User: What surface does this helical minibinder cover on its target, a STAS domain-containing protein from Cystobacterineae?

Target: MSHTPFAPLSISPERIGRIIDVLSLISVGEFSAERTTIDIREQDELAALEETLNIFVRELASTRREHEEALTRLAASHRELEEKLATIDRQRDAIRDLSTPIIELWDDILTLPIVGVVDTQRAMEMTERLLHRVVQGKARCVIIDLTGVEVVDTMTANHFIKMVGSARLLGAYCVVTGISPVIAQTLVQIGVDLREVKTLGSLKEGLRDCFLHLNGRGAGAHR

Starting binder: RSRFERRLDEVLESLPGLSFEEKVDAIADFLEPMIEEILSKYGAREAEEMFGEAIRRMKEFLR

In silico complex, binder last:
């Protein structure tokens, strides 16, 4: 007596066992074709289930492989990007630390516009460059513009005060401009005698004050 | 770069006829907004060259 497709079935326990084994392997992440492919040897109703399972397992294996490869590529790309960002940051810091401009007006006035983060090392290098230019150019006025500086620590603030004092010892009239409220609080907290430091609100005020100090001589002397 | 040069040309055109104090104000008004902009785009050495050239041209109009 034969069974038609889809009639009540007599199913081998070994075929059901194999299906369960494949599902168990998939559930623990085993997708190798060698271990999860069902060899379909009979042409009965269960064969359709076996074929469908083989197809799904193959697609799951392919998708999982593609996902793992994409994650690996993404992780490698992310590490490379992080290394490049760190290198760029170091290069920017080095350039900024060495690259403070000194703008000379009328041969008599040096303007040092400080922008960005200032640490002790950068402050020392600025001081060396400024004092060299004061001596070399025989500058009579120095304007230190802090408009672009938002935060300084106590040690850096002390170096700015020493920079002013050093320029004055070389005979330059020295003015500090653009002090923010935060920087002003820092200067007061470290006990700076503000009577030793002339401060003005802006570069424009600083330039006017330097011209009054020179009694118009800087601009008049130039023609 | 082209904004810097346009602003410089405007200042240079305004300098003739100004009193000395007005010239100081005009130069300061040019410098203040340009300093941070130029330093954000260029290094300090290029900034010194740009401002040095600008000052040299302004001196010519002060004669």
């Amino acid at each position: 007596m034969s069974h038609t497709p889809f009639a009540p079935l007599s199913i081998s326990p070994e075929r059901i066992g194999r299906i369960i084994d494949v599902l168990s392997l998939i559930s623990v992440g085993e997708f190798s074709a060698e271990r999860t492919t069902i060899d379909i040897r009979e042409q009965d109703e269960l064969a359709a289930l076996e074929e469908t399972l083989n197809i799904f397992v193959r697609e799951l294996a392919s998708t999982r492989r593609e996902h793992e490869e994409a994650l690996t590529r993404l992780a490698a790309s992310h590490r490379e990007l992080e290394e490049k960002l760190a290198t760029i940051d170091r290069q920017r810091d080095a350039i900024r630390d060495l690259s403070t401009p000194i703008i000379e007006l009328w041969d008599d006035i040096l303007t040092l516009p400080i922008v960005g983060v200032v640490d002790t090392q950068r402050a020392m290098e600025m001081t060396e460059r400024l004092l060299h230019r004061v001596v070399q150019g025989k500058a009579r006025c120095v304007i230190i513009d802090l408009t672009g500086v938002e935060v300084v620590d106590t040690m850096t603030a002390n170096h700015f005060i020493k920079m002013v004092g050093s320029a004055r010892l070389l005979g330059a009239y020295c003015v500090v401009t653009g002090i923010s409220p935060v920087i002003a609080q820092t200067l007061v907290q470290i006990g700076v005698d503000l009577r030793e430091v002339k401060t003005l609100g802006s570069l424009k005020e600083g330039l006017r004050d330097c011209f009054l100090h020179l009694n118009g001589r800087g601009a008049g002397a130039h023609r | 770069r082209s904004r810097f040069e346009r602003r410089l040309d405007e200042v240079l055109e305004s300098l003739p006829g100004l009193s000395f104090e007005e010239k100081v104000d005009a130069i300061a008004d040019f410098l203040e907004p340009m300093i941070e902009e130029i330093l954000s785009k260029y290094g300090a050495r290029e900034a010194e060259e740009m401002f040095g050239e600008a000052i040299r041209r302004m001196k010519e109009f002060l004669r």

Reply: It covers a largely hydrophobic patch, edged with charges, formed by the target's strand around Leu105, neighbouring loops and the helix around Lys204. Residues numbered up to 63 are the binder's; higher numbers are the target's. All structures and effects on binding here are computed predictions, not measurements.

User: What happens with Glu32→Leu, Leu39→Asn, Phe51→Ile and Arg63→Trp?

Reply: This mutant is predicted to impair binding severely, with no reliable placement on the target. Originally, Glu32 hydrogen-bonds to the target's Lys204 backbone, Leu39 rests on Pro101 and Val115, and Phe51 on Ile103. Disturbing these together may be too much.

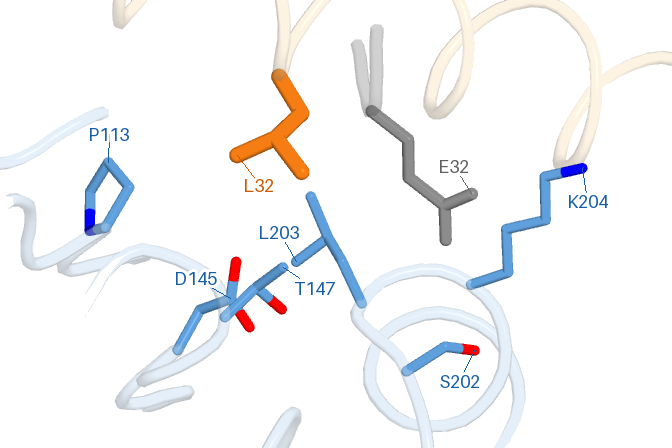
Glu32→Leu near the target's Leu203 and Lys204, with the old side chain gray, the new one orange and target residues blue. In every panel, a dashed line is a polar contact in that particular model; the description keeps to bonds found in a majority of the models.

User: And Glu36→Tyr with Ile55→Lys?

Reply: The modelled interaction gets stronger, making this the best design so far. Glu36 hardly reached the target, whereas Tyr36 hydrogen-bonds to Asp145 and Thr147. Lys55 trades isoleucine's contact with Leu105 for packing on Trp106 and a salt bridge to Asp107. Lysine plausibly suits this spot, with a hydrocarbon stem for the ring and a positive tip for the acid, though either mutation could drive the gain.

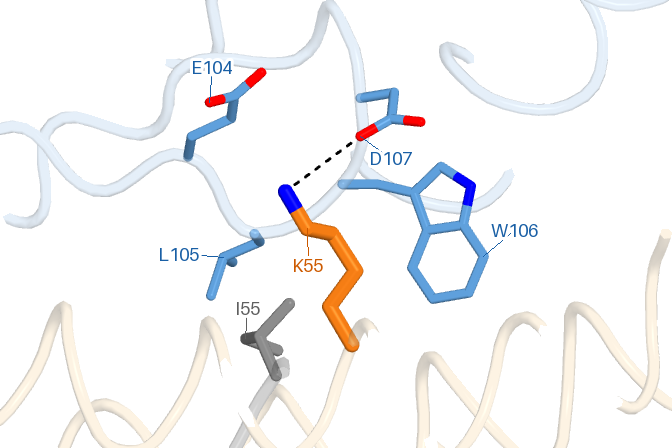
Ile55→Lys beside the target's Leu105, Trp106 and Asp107.

User: What about Val24→Leu, Asp25→Trp, Lys55→Val and Lys59→Ile?

Reply: They are predicted to destabilize the complex greatly, and no dependable pose emerges. The mutations remove Asp25's salt bridge to the target's Arg208 and those from both lysines to Asp107, a likely cost.

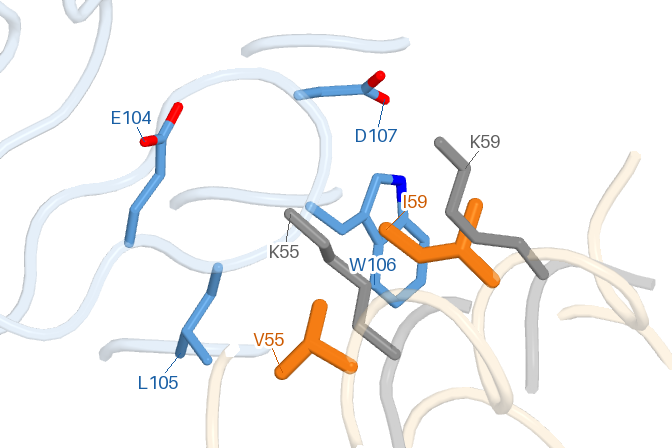
Lys55→Val and Lys59→Ile near the target's Trp106 and Asp107.

User: Phe20→Val with Phe51→Tyr?

Reply: The modelled interaction gets weaker. Phe20 touched the target's Asn215, but valine makes no lasting contact. Tyr51 keeps Leu105 and loses Ile103, perhaps because a hydroxyl fits poorly among hydrophobic side chains.

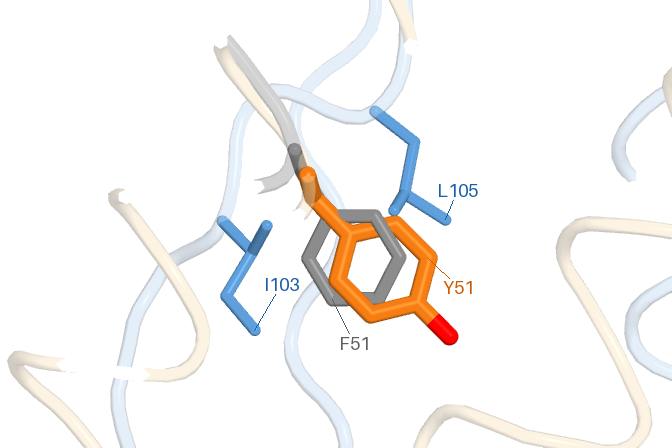
Phe51→Tyr beside the target's Ile103 and Leu105.

User: How do Ala44→Trp and Lys55→Trp fare?

Reply: They are predicted to impair binding. Trp44 touches only the target's Pro101, as alanine did. Trp55 lies against Trp106 and Asp107 but cannot form a salt bridge, and Lys59 comes away from Trp106. Bulk apparently fails to make up for charge.

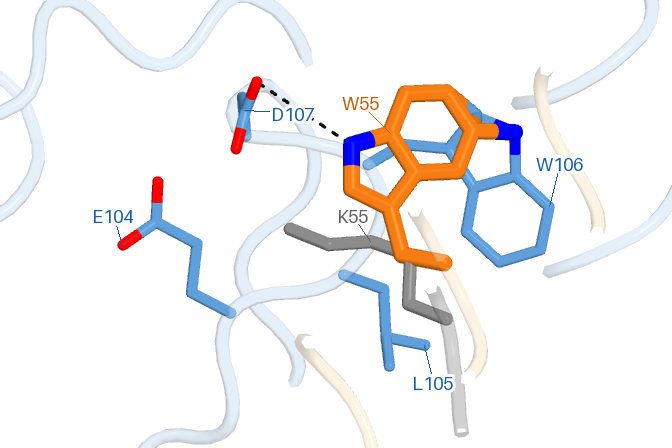
Lys55→Trp next to the target's Trp106 and Asp107.

User: Leu31→Glu and Glu32→Met?

Reply: This pair is predicted to destabilize the complex. Glu31 puts a charge against the target's hydrophobic Leu105 and loses Leu207. Met32 still touches Leu203 but gives up glutamate's hydrogen bonds to the Leu203 and Lys204 backbone. Both changes could hurt.

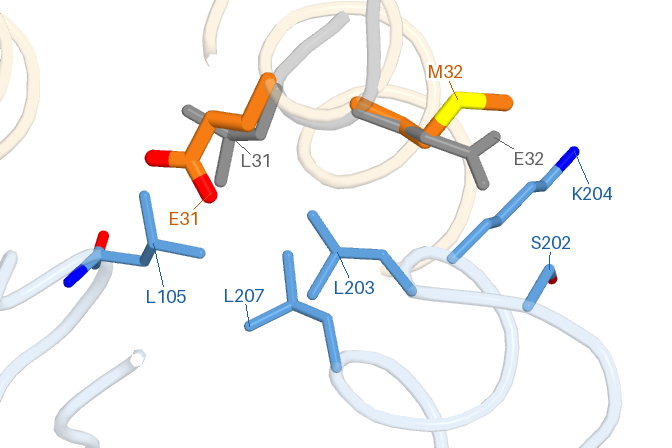
Glu32→Met and Leu31→Glu near the target's Leu105, Leu203, Lys204 and Leu207.

User: What do Ala44→Val and Ala47→Ile do?

Reply: They weaken the modelled interaction. Ala44 touched the target's Pro101 and Ala47 grazed Ile103, yet neither larger replacement holds a contact. Packing also rearranges elsewhere, leaving the cause unclear.

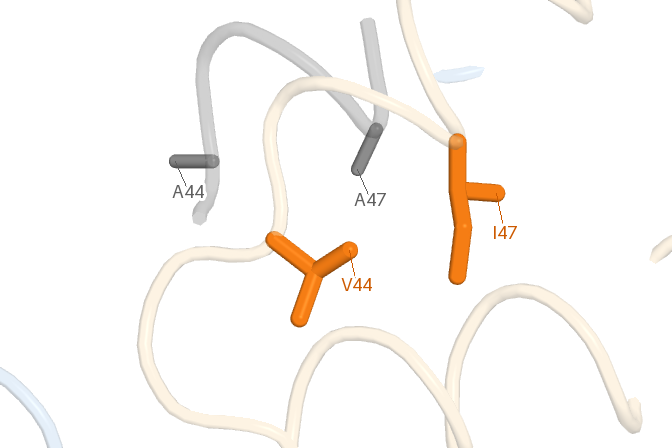
Ala44→Val and Ala47→Ile, with the old binder laid onto the new pose and no target residue close enough to draw.

User: And Glu32→Phe with Lys55→Ile?

Reply: Binding is predicted to be greatly impaired. Phe32 adds contact with the target's Leu207, and Ile55 lies on Leu105 and Trp106, but the backbone hydrogen bonds from 32 and the salt bridge from 55 are gone. Leu31 and Ile35 also leave Leu105. The new hydrophobic contacts seem a poor exchange.

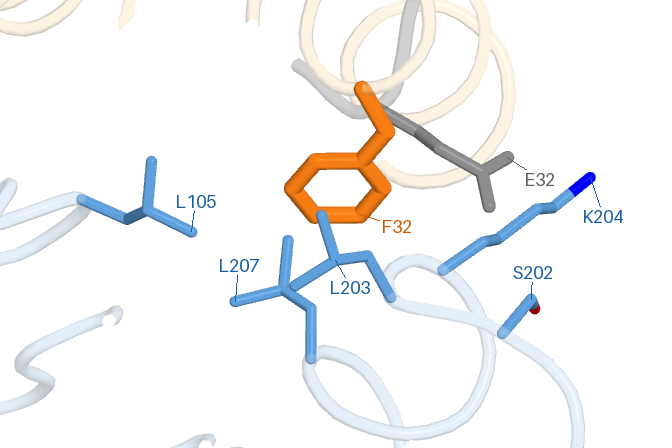
Glu32→Phe beside the target's Leu203, Lys204 and Leu207.

User: What about Phe20→Tyr, Glu32→Ile, Lys55→Met and Leu62→Phe?

Reply: The modelled interaction gets weaker, and the binder shifts. Tyr20 hydrogen-bonds to the target's Phe211 backbone, Met55's backbone bonds to Trp106, and Phe62 stays on Trp106. These apparently do not offset losing the hydrogen bonds of Glu32 and the salt bridge of Lys55.

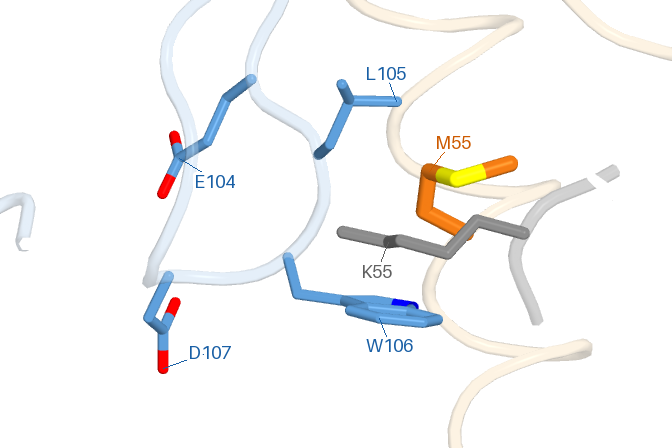
Lys55→Met near the target's Leu105, Trp106 and Asp107.

User: Asp25→Asn, Glu32→Val, Tyr36→Arg and Ala44→Glu?

Reply: The mutant is predicted to destabilize the complex. Glu44 gains salt bridges to the target's Arg129 and Arg133. However, Asn25 keeps just a hydrogen bond to Arg208, Val32 loses the backbone bonds, and Arg36 abandons Asp145 and Thr147 for Val115. These losses could mask any benefit at 44.

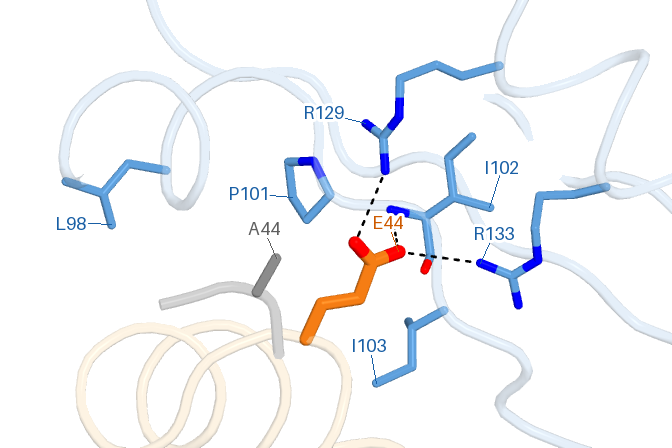
Ala44→Glu near the target's Ile102, Arg129 and Arg133.

User: What comes of Val24→Met and Ala28→Phe?

Reply: They are predicted to improve binding, and this becomes the best design so far. Met24 keeps valine's contact with the target's Phe211 and reaches Trp106. Where alanine touched Lys204 and Leu207, Phe28 spreads over Leu207, Arg208 and Phe211. Together they probably fill this hydrophobic area better. Asp25 also gains a salt bridge to Lys204.

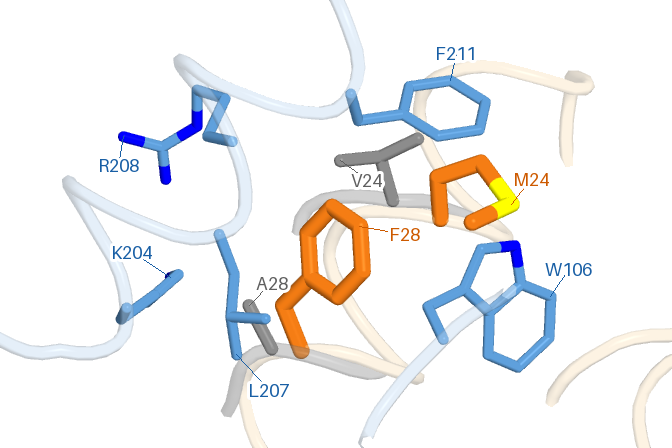
Ala28→Phe and Val24→Met among the target's Trp106, Leu207, Arg208 and Phe211.

User: And Phe20→Tyr with Ala44→Val?

Reply: Predicted binding is essentially unchanged, so neither is kept. Tyr20 sits on the target's Phe211 and Val44 on Pro101, just as their predecessors did.

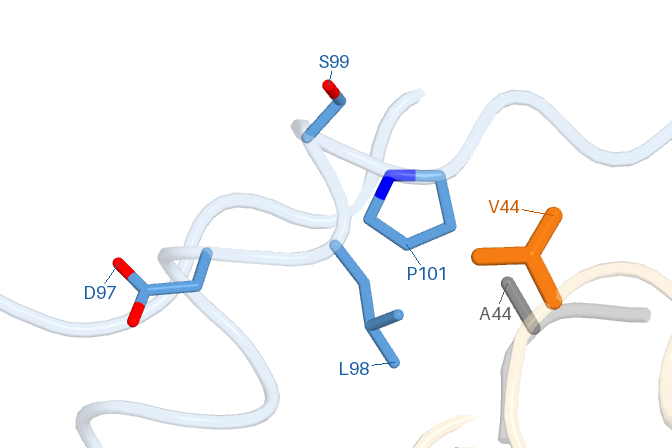
Ala44→Val near the target's Leu98 and Pro101.

User: How about Arg7→Asp, Ile35→Leu, Ala44→Val and Glu48→Gln?

Reply: These are predicted to stabilize the complex, giving a new best design so far. Leu35 retains the target's Ile103, Leu105 and Pro113 and adds Leu203. Gln48 exchanges a salt bridge to Arg133 for packing on Ile103 and Glu104 and a hydrogen bond to the Glu104 backbone. Val44 now reaches Leu98, although it brought no gain in earlier combinations, and position 7 stays off the interface. Closer fit along the strand may explain the result, but no mutation is isolated.

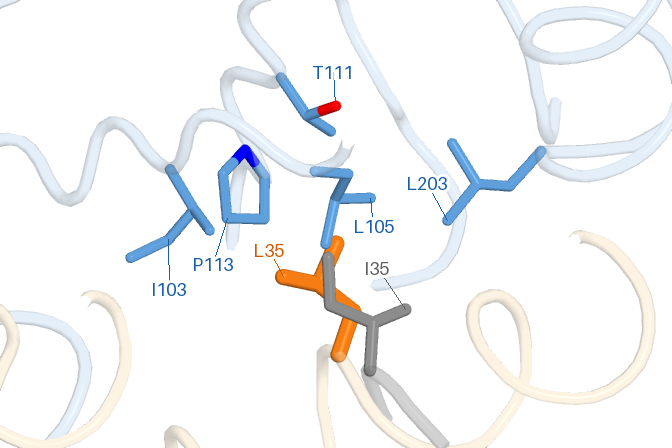
Ile35→Leu among the target's Ile103, Leu105, Pro113 and Leu203.

User: Leu35→Trp with Lys55→Met?

Reply: The modelled interaction gets far weaker, with no trustworthy pose. Tryptophan is probably too large for leucine's niche between the target's strand and Leu203, and methionine cannot pair with Asp107.

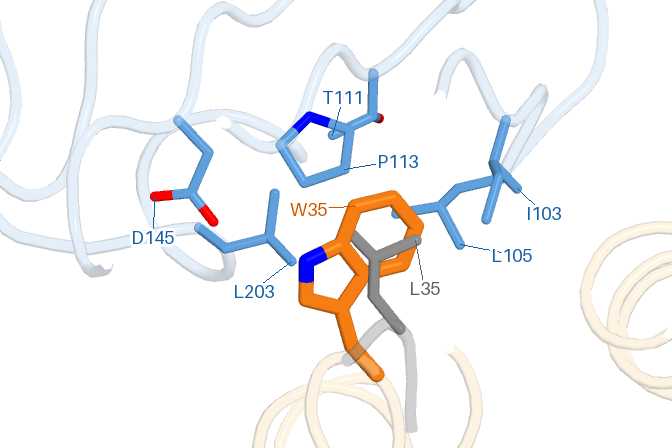
Leu35→Trp near the target's Ile103, Leu105, Pro113 and Leu203.

User: And Met24→Leu, Phe28→Val, Leu31→Met and Lys55→Arg?

Reply: This mutant is predicted to impair binding sharply. Leu24 loses the target's Trp106, Val28 trades Arg208 for Lys204, and Asp25's salt bridge to Lys204 disappears. Met31 settles on Leu105 and Trp106, and Arg55 preserves the bridge to Asp107, so the shorter side chains at 24 and 28 are the likelier cause.

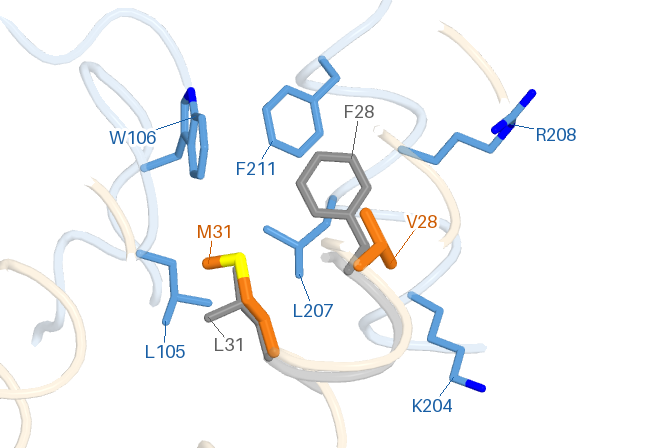
Phe28→Val and Leu31→Met near the target's Leu105, Trp106, Leu207 and Phe211.

User: Which design is best overall?

Reply: The one carrying Arg7→Asp, Val24→Met, Ala28→Phe, Ile35→Leu, Glu36→Tyr, Ala44→Val, Glu48→Gln and Ile55→Lys. It is predicted to bind far better than the start, with a confidently modelled interface.

Final binder: RSRFERDLDEVLESLPGLSFEEKMDAIFDFLEPMLYEILSKYGVREAQEMFGEAKRRMKEFLR

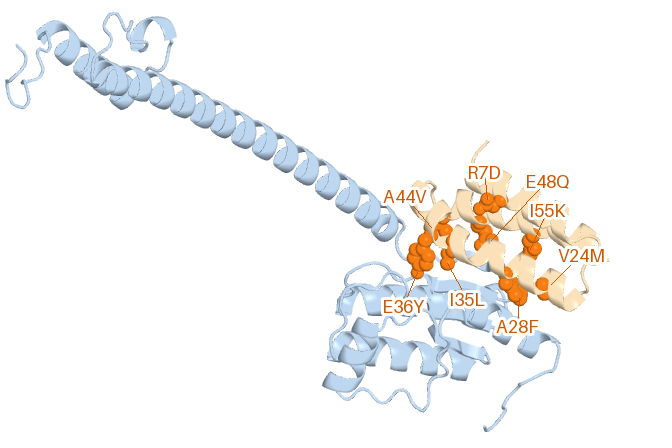
The final complex, with the target pale blue, the binder pale orange and side chains that differ from the start as orange spheres.

User: What does this target want from a binder?

Reply: The predictions favor well-fitted hydrophobic packing: Met24 and Phe28 around the target's Phe211, and Leu35 and Phe51 over Ile103 and Leu105. Around these they favor polar anchors: Asp25 by Lys204, Glu32 on the Leu203 and Lys204 backbone, Tyr36 at Asp145, Gln48 on the Glu104 backbone, and Lys55 and Lys59 across Trp106 to Asp107.

They disfavor hydrophobic replacements for Glu32 or Lys55, a charge at 31, tryptophan at 35, and shrinking 24 and 28. Since every mutant combines changes, these preferences for individual positions remain inferences.